# Designing an antibody Fv against Staphylococcus ThiS

The target is ThiS from Staphylococcus, a small sulfur carrier protein of thiamine biosynthesis. The site spans strands, a helix and loops, mixing hydrophobic side chains with many acidic ones.

Target sequence: MVNTKEVSLMNLNINGDAFEIDRLMTIAELIECLEIEGKRIAIELNGQVIKRSLWPTYTLSDNDQIEILEFVGGG

Starting Fv: VH: EVQLVESGGGVVQPGGSLRLSCVASGFTVSDATINWVRQAPGKGLEWVAFVKFKGNIRYYAESVRGRFTISRDDSKNTVFLQMDSLRPEDTAIYYCAKADRDAPRRPYSRVFGHWGQGTLVTVSS VL: QSALTQPASVSGSPGQSITISCTGTTSDIGDDTAVSWYQQHPGKAPKAIIFDVSKRPSGISNRFSGSKFGNTASLTISGLQAEDEADYYCAANANLAELLFGGGTKVTVL

Folding the sequences together gives this model.
């Protein structure tokens, strides 16, 4: 049994704001949890754009700095 | 039928602590984004914090960051707001509110379709 | 903390139309910003009456309508009735995290 009683808080900075998250997740999972339409955004992680093809497997780390760049006309 | 019931409000001294509960029925809290919104007496609405379902992503208003903690207990279908280092300006009715899944499909869109009746927190000496 | 700007009060006679404005900066209310409106009677929790600028939740009278132009959203109440006397708040999503409320408008039915 994995020890799931302890909350593993991960702190992410997303668009300049600090968020607390209680589990490891990939970029794709973050996008889904934030309920954002992924086809109209780009992701910059720690200063580097991350290709969309990597989102499902790219695991976020504590204190990652994420910029979600949106295209106008979404909605 | 979706219902939210807040409890845990009361009178507390400055610097004290209080824990609010928001018990949900008619939906599973782990499937929803739950927000706390407060209203000081005679004042307008102020958003306080949310917890989003997948990942338990949490965010706080700057006025409460570092003092308030939002959490969820799925076994009790309940969201909590732990309030520490309370100040007189935290005096308010605290509502919990569910963001509806049928909300607009715009980025960042959030609409509160279901609200509890609120619980009063008074911070005074 | 930034708030959206609403008039403090608006009044009208039964049967008239009134409009409540809600103004922000471009970053608060822009072309793609969703705006919602909430009605609150004294002693009651708020109730959503408009979402996504102009859409009504089920059960909300078509006397309530919403629009947005530039950085200003507007709520119009037509056929004003006594039960419309309440406080009205606009709200906009400023970013992923923050929801901004307007300061509220007290509607009085004369």
């Amino acid at each position: 049994m994995v020890n799931t009683k302890e909350v593993s808080l991960m702190n992410l900075n997303i668009n300049g704001d600090a968020f607390e998250i209680d589990r490891l997740m990939t970029i794709a999972e973050l996008i889904e949890c934030l309920e954002i339409e992924g086809k109209r955004i780009a992701i910059e992680l720690n200063g580097q754009v991350i290709k969309r093809s990597l989102w499902p497997t790219y695991t976020l780390s504590d204190n990652d700095q994420i910029e979600i760049l949106e295209f106008v006309g979404g909605g | 039928e979706v219902q939210l019931v807040e409890s845990g409000g009361g009178v507390v001294q400055p610097g004290g602590s209080l824990r609010l509960s928001c018990v949900a029925s008619g939906f599973t809290v782990s499937d929803a984004t739950i927000n706390w919104v407060r209203q000081a007496p005679g004042k307008g609405l102020e958003w306080v914090a949310f917890v989003k379902f997948k990942g338990n992503i949490r965010y706080y208003a700057e006025s409460v960051r570092g003092r308030f903690t939002i959490s969820r207990d799925d076994s009790k279908n309940t969201v909590f707001l732990q309030m520490d280092s309370l100040r007189p300006e935290d005096t308010a009715i605290y509502y919990c509110a569910k963001a509806d899944r049928d909300a607009p499909r715009r980025p960042y869109s959030r609409v509160f379709g279901h609200w509890g009746q609120g619980t009063l927190v008074t911070v005074s000496s | 903390q930034s708030a959206l700007t609403q008039p403090a009060s608006v009044s009208g006679s039964p049967g008239q139309s009134i409009t409540i404005s809600c103004t922000g900066t471009t970053s608060d209310i822009g072309d793609d910003t969703a705006v919602s409106w909430y009605q609150q009677h004294p002693g009651k929790a708020p109730k959503a009456i408009i979402f996504d600028v102009s859409k009504r939740p089920s059960g909300i009278s078509n006397r309530f309508s919403g629009s947005k132009f530039g950085n200003t959203a507007s709520l119009t109440i037509s056929g004003l009735q006594a039960e419309d006397e309440a406080d009205y708040y606009c709200a906009a999503n400023a970013n992923l995290a923050e929801l901004l409320f307007g300061g509220g408008t007290k509607v009085t039915v004369l």

All structures and outcomes here come from a computational model: they are plausible, but nobody has measured them. Numbering is sequential along each chain. Binder residues are marked VH or VL, and unmarked residues belong to the target. Each candidate is built on, and compared with, the best design so far, the incumbent.

## 1. VH Ile57Leu/Pro107Phe

These positions lie in CDR-H2 and CDR-H3. The starting Fv has no reliable placement, so neither old residue has known contacts. The pair is predicted to strengthen binding and becomes the incumbent.

VH Leu57 rests against Phe19, Ile21, Cys33 and Leu34, and VH Phe107 against Ile36, Ile68 and Glu70. Covering two largely hydrophobic patches probably settles the pose, though the mutations' shares cannot be separated.

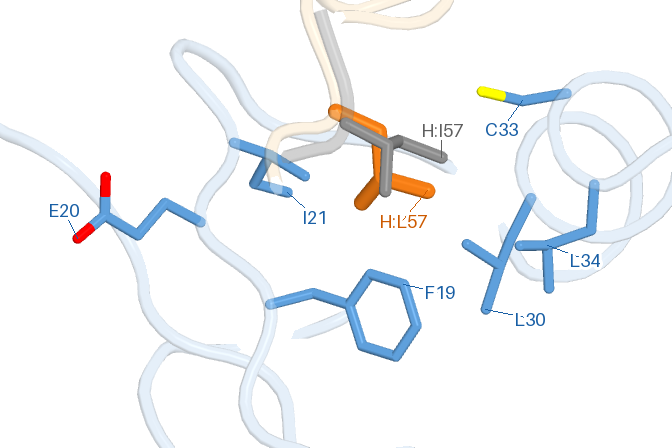
VH Ile57Leu near Phe19, Ile21, Cys33 and Leu34, with the old side chain gray, the new one orange and target residues blue. Here and below, any dashes link polar atoms that lie close in one sampled model; some don't hold up in repeat predictions, and the text doesn't count them.

## 2. VH Phe53Pro/Lys54Pro

In CDR-H2, VH Phe53 lies against Glu35, while VH Lys54 touches Cys33 and forms a salt bridge with Glu32. Predicted binding is essentially unchanged, and the incumbent stays.

Both prolines reach only Cys33, VH Pro53 just grazing it. The salt bridge and VL Leu96's contact with Ile36 disappear, perhaps offset by a new hydrogen bond from VH Lys52 to the Cys33 backbone.

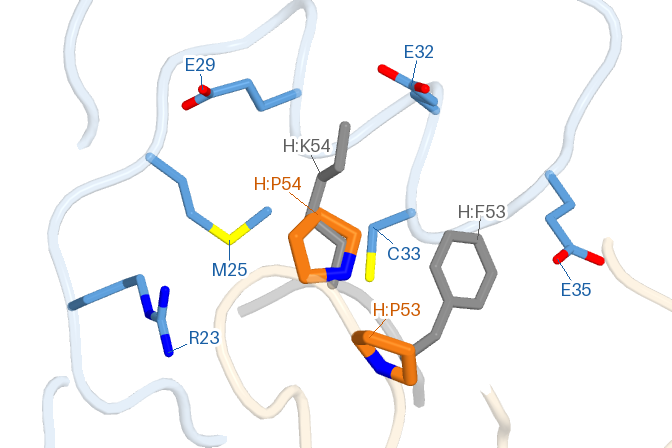
VH Phe53Pro/Lys54Pro near Glu32, Cys33 and Glu35.

## 3. VH Arg105Ala/Phe107Met

VH Arg105 only brushes Glu37, and VH Phe107 covers Ile36, Ile68 and Glu70. The candidate is neither a better nor a poorer predicted binder and is set aside.

VH Ala105 hydrogen-bonds to Lys39 through its backbone, and VH Met107 keeps Ile36 and Glu70 but loses Ile68. Elsewhere, VH Leu57 gains Leu30, while VH Gly55 and VL Leu96 lose their contacts. Gains and losses seem to cancel.

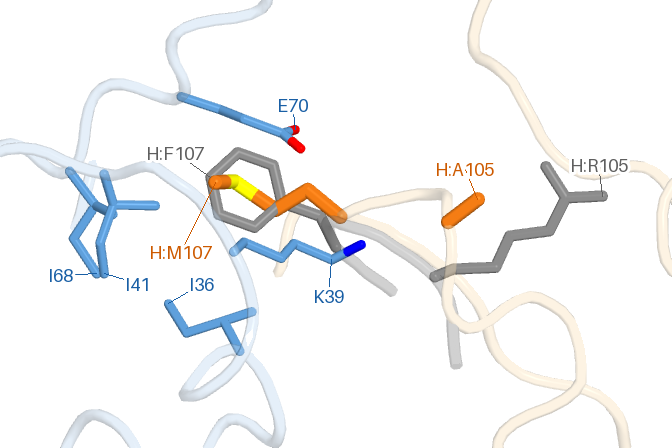
VH Arg105Ala/Phe107Met near Ile36, Lys39, Ile68 and Glu70.

## 4. VH Phe53Pro/Gly55Ala/Pro104Ser

VH Phe53 touches Glu35, VH Gly55 shares a backbone hydrogen bond with Asp22, and VH Pro104 skims Glu37. Together the mutations are predicted to strengthen binding, and all are carried forward.

VH Pro53 still meets Glu35, VH Ala55 sits against Met25, and VH Ser104 makes no lasting contact. VH Arg58 gains packing on Glu20, while the Glu32 salt bridge and the VL Leu96 contact go. Proline and alanine may usefully stiffen CDR-H2, but no mutation is isolated.

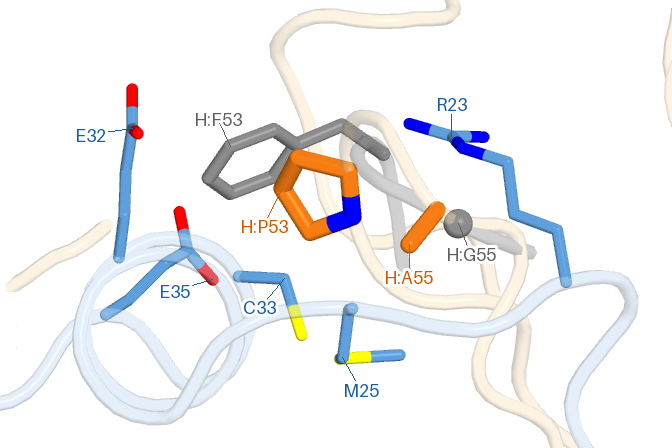
VH Phe53Pro/Gly55Ala near Met25, Cys33 and Glu35.

## 5. VH Arg101Tyr/Tyr108Gln

In CDR-H3, VH Arg101 leans on Glu35 and hydrogen-bonds to its backbone, while VH Tyr108 hardly reaches Asn15. Predicted binding holds level, so the incumbent remains.

VH Tyr101 keeps the packing without the hydrogen bond, and VH Gln108 grazes Glu70. Neither old side chain seems essential in this pose.

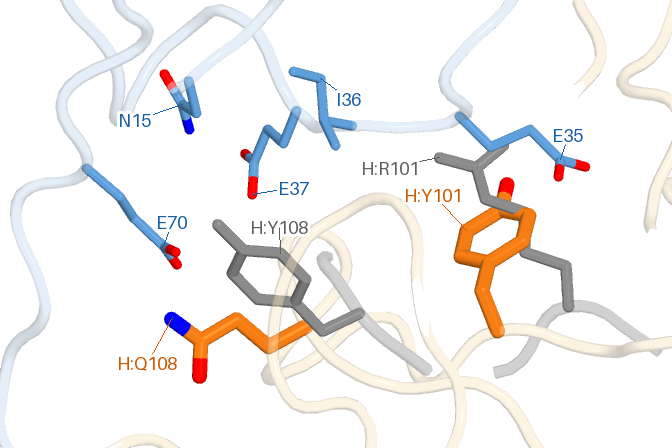
VH Arg101Tyr/Tyr108Gln near Asn15, Glu35 and Glu70.

## 6. VH Arg58His

VH Arg58, in CDR-H2, packs against Glu20, pairs with its backbone and forms salt bridges with Glu20 and Asp22. The mutation is predicted to weaken binding sharply and is rejected.

VH His58 keeps the packing and backbone bond and also hydrogen-bonds to Glu20, but both salt bridges vanish. Short and mostly neutral, histidine probably cannot span two carboxylates as arginine's long, forked side chain does.

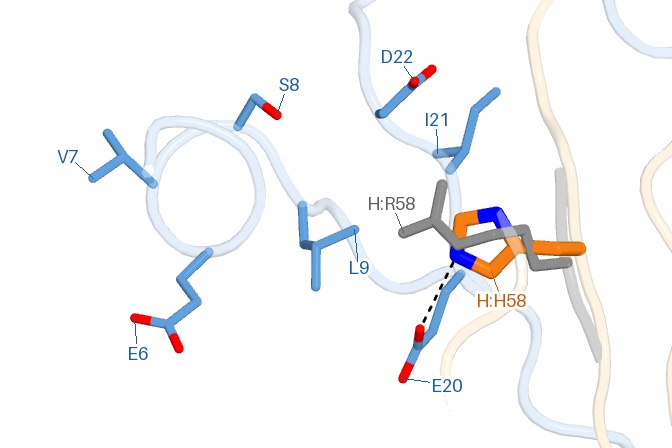
VH Arg58His near Glu20, Ile21 and Asp22.

## 7. VH Thr33Lys/Arg58Lys

VH Thr33, in CDR-H1, hydrogen-bonds to Glu35, and VH Arg58 bridges Glu20 and Asp22. This candidate is a much poorer predicted binder and is dropped.

The model can no longer place the Fv reliably. Lysine may keep arginine's charge without its hydrogen-bonding geometry, or the longer VH Lys33 may crowd the interface. Either could be responsible.

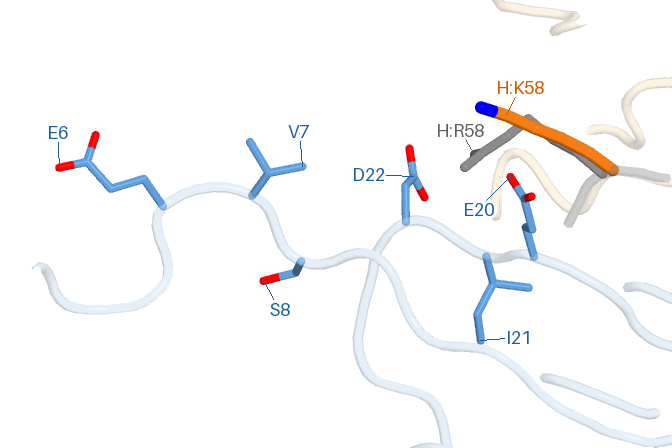
VH Arg58Lys near Glu20, Ile21 and Asp22.

## 8. VH Leu57Tyr/Arg106Tyr

VH Leu57 sits among Phe19, Ile21, Cys33 and Leu34, whereas VH Arg106 has no persistent partner. The pair is predicted to weaken binding greatly, leaving the incumbent in place.

No dependable pose emerges. A bulky, hydroxyl-tipped ring may not fit the hydrophobic spot that leucine fills, although an effect of VH Tyr106 cannot be excluded.

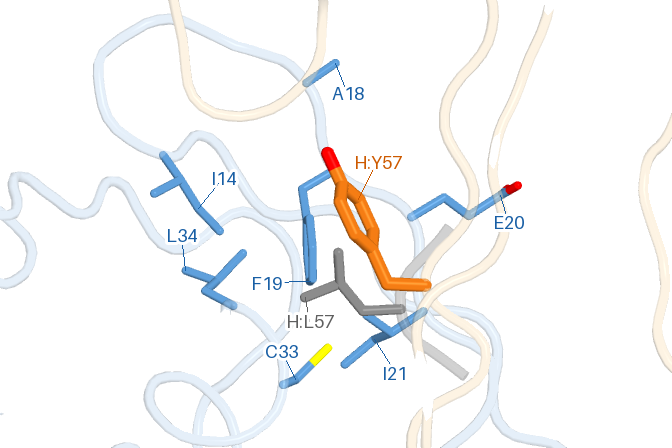
VH Leu57Tyr near Phe19, Ile21, Cys33 and Leu34.

## 9. VH Pro53Tyr/Phe107Leu

In the incumbent, VH Pro53 touches Glu35 and VH Phe107 touches Ile36. The result is a far poorer predicted binder, which is discarded.

VH Tyr53 meets Cys33 instead, and VH Leu107 reaches Ile36 and Ile68. VL Asn95 gains a hydrogen bond to Asp17, while VH Leu57 loses Leu34. These shifts do not readily explain so large a drop, especially as VH position 53 previously held an aromatic ring.

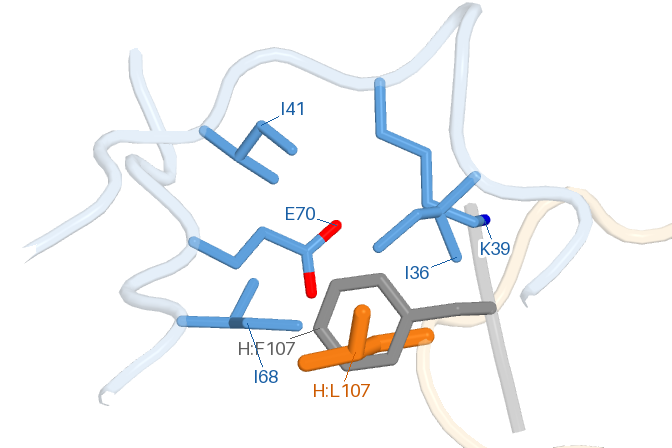
VH Phe107Leu near Ile36, Ile68 and Glu70.

## 10. VH Lys54Thr/VL Asp28Glu

VH Lys54 now only brushes Arg23 and Glu32, and VL Asp28, in CDR-L1, has no stable contact. The candidate is a better predicted binder and takes over as incumbent.

VH Thr54 nestles against Met25 and Cys33, while VL Glu28 remains unengaged. Threonine's compact, partly hydrophobic side chain is the likelier contributor, though it is not tested alone. The gain comes despite VH Thr33 and VH Pro53 losing Glu35, and VH Leu57 losing Leu34.

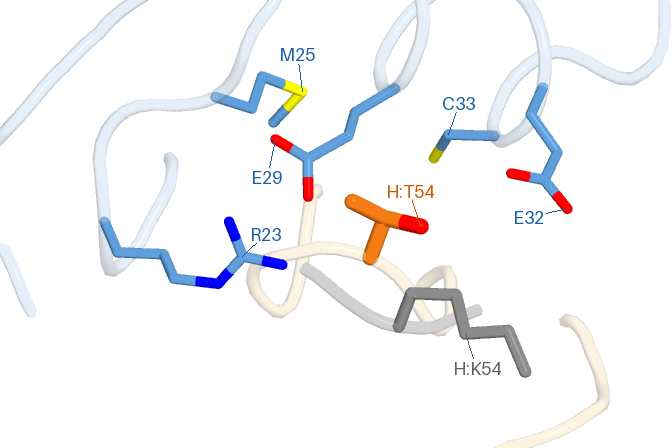
VH Lys54Thr near Arg23, Met25, Glu32 and Cys33.

## 11. VH Ala55Trp

VH Ala55 now rests on Arg23 and shares a backbone hydrogen bond with Asp22. Tryptophan here is predicted to weaken binding severely and is not kept.

The ring spreads over Arg23, Met25, Glu29 and Cys33, but the backbone bond goes and VH Thr54 loses Met25 and Cys33. The bulk apparently displaces its neighbor, so touching more residues brings no benefit.

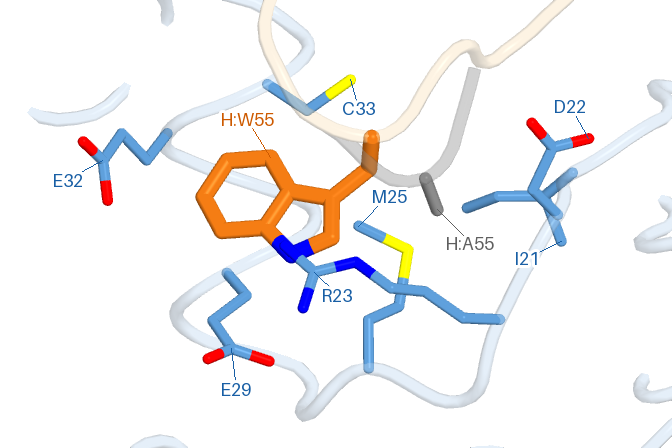
VH Ala55Trp near Asp22, Arg23, Met25, Glu29 and Cys33.

## 12. VH Ala55Pro/Phe107Trp/VL Asp31Leu

VH Ala55 engages Asp22 and Arg23, VH Phe107 now covers Ile36, Lys39, Ile68 and Glu70, and VL Asp31 has no regular partner. This combination is a poorer predicted binder, so the incumbent stands.

VH Trp107 adds Ile41, and VL Leu31 finds no steady contact. VH Pro55 touches Arg23, Met25 and Cys33, but the Asp22 bond and VH Thr54's packing disappear again. That echo of candidate 11 makes proline, which also lacks a backbone NH, the main suspect.

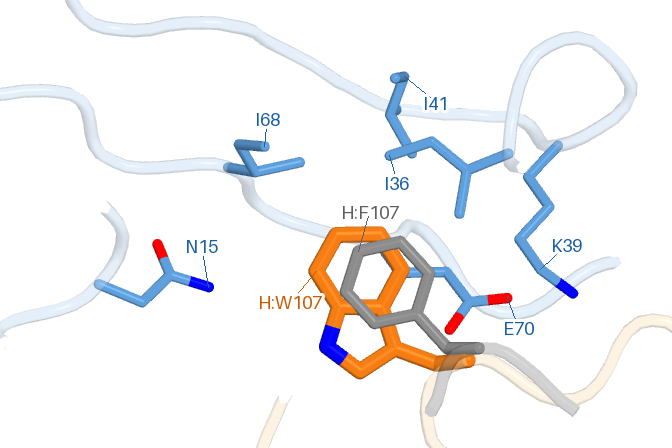
VH Phe107Trp near Ile36, Lys39, Ile41, Ile68 and Glu70.

## 13. VH Thr54Ile/Arg105Leu/Arg106Leu

VH Thr54 contacts Met25 and Cys33. VH Arg105 hydrogen-bonds to Lys39 through its backbone, and VH Arg106 grazes the same residue. Predicted binding stays about the same, and the mutations are not adopted.

VH Ile54 extends to Glu29 and Glu32, charged partners that probably offer a hydrophobic side chain little. The leucines reproduce the arginines' contacts, suggesting that side-chain identity matters little there.

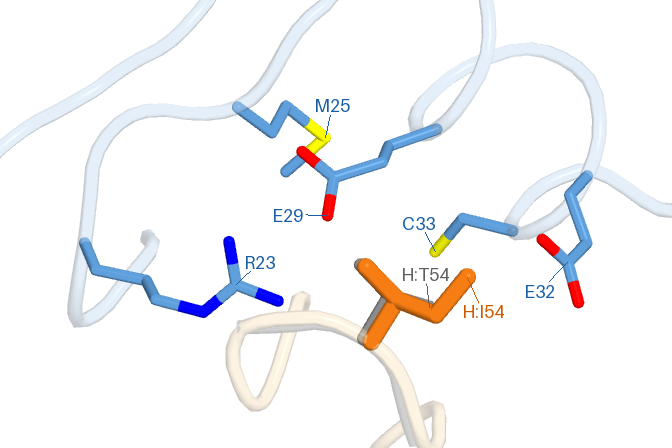
VH Thr54Ile near Met25, Glu29, Glu32 and Cys33.

## 14. VL Glu98Asn

VL Glu98, in CDR-L3, makes no sustained contact with the target. The mutation is predicted to strengthen binding and joins the incumbent.

VL Asn98 makes none either, so contacts do not explain the gain. Removing a negative charge may ease longer-range repulsion from this acidic target.

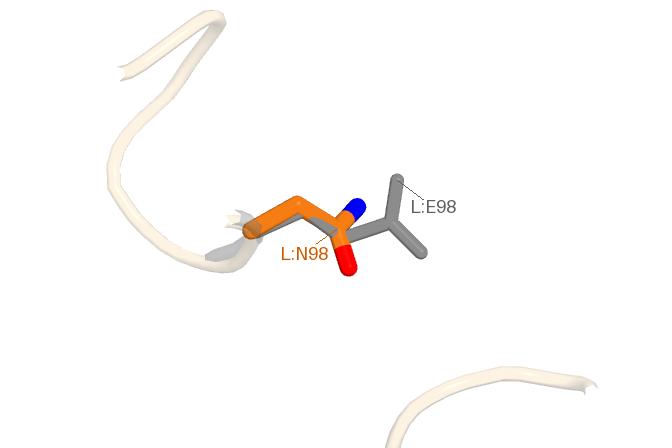
VL Glu98Asn, with no target residue close enough to draw.

## 15. VH Ala99Gln/Asp102Asn

Neither VH Ala99 nor VH Asp102, both in CDR-H3, has a steady partner. The pair yields a better predicted binder and is kept.

VH Gln99 stays unengaged, but VH Asn102 hydrogen-bonds with Glu35, both backbones taking part. VH Arg106 gains a backbone bond to Lys39, and VH Tyr108 takes over Ile36 and Lys39 from VH Phe107. A neutral amide plausibly approaches the acidic loop more easily than aspartate, though VH Gln99 may also help reshape CDR-H3.

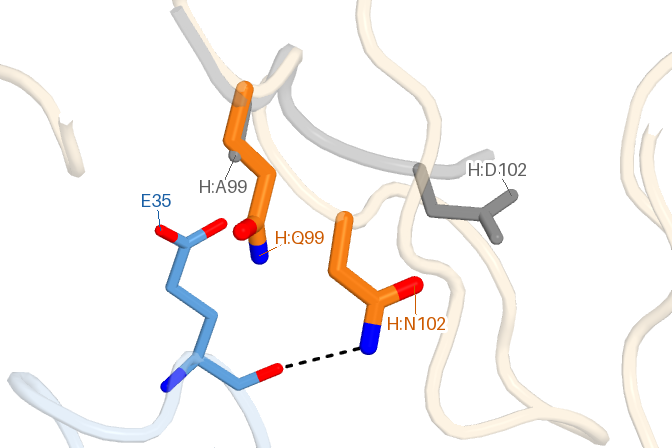
VH Ala99Gln/Asp102Asn near Glu35, with the old binder laid onto the new pose.

## The final design

Candidate 15 is the overall best, a far better predicted binder than the start, with a confidently modelled interface. It carries VH Phe53Pro/Lys54Thr/Gly55Ala/Ile57Leu/Ala99Gln/Asp102Asn/Pro104Ser/Pro107Phe and VL Asp28Glu/Glu98Asn.

Final Fv: VH: EVQLVESGGGVVQPGGSLRLSCVASGFTVSDATINWVRQAPGKGLEWVAFVKPTANLRYYAESVRGRFTISRDDSKNTVFLQMDSLRPEDTAIYYCAKQDRNASRRFYSRVFGHWGQGTLVTVSS VL: QSALTQPASVSGSPGQSITISCTGTTSEIGDDTAVSWYQQHPGKAPKAIIFDVSKRPSGISNRFSGSKFGNTASLTISGLQAEDEADYYCAANANLANLLFGGGTKVTVL

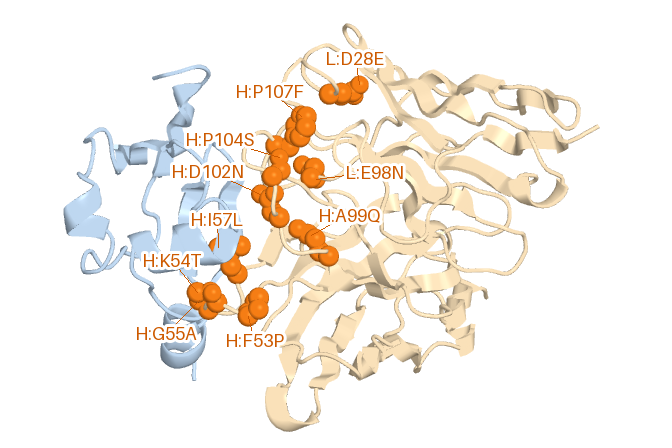
The final complex, with the target pale blue, the binder pale orange and side chains that differ from the start as orange spheres.

## What ThiS wants from a binder

The predictions favor an interface led by CDR-H2. VH Leu57 supplies a medium-sized hydrophobic side chain for Phe19, Ile21 and Cys33, and VH Arg58 bridges Glu20 and Asp22. Small VH Ala55 allows backbone pairing with Asp22 and leaves room for threonine or isoleucine at VH position 54 to cover Met25 and Cys33.

Around this core, VH Phe50, VH Tyr59 and VL Ala97 pack against Phe19. VH Lys52, VH Asn56 and VH Tyr59 hydrogen-bond to the Cys33 backbone, Asp22 and Asp17, respectively, though none of these supporting positions is varied.

CDR-H3 follows the loop from Glu35 to Lys39 and appears more tolerant. The favored arrangement has neutral VH Asn102 at Glu35, VH Arg101 paired with Glu37, backbone bonds to Lys39, and VH Tyr108 over Ile36.

The predictions argue against histidine at VH position 58 and tryptophan at VH position 55. Less certainly, they disfavor VH Lys58, VH Pro55, VH Tyr57, the VH Tyr53/Leu107 pair, and acidic side chains at VH position 102 and VL position 98. Extra bulk is best avoided wherever it costs a backbone hydrogen bond or a neighbor's packing.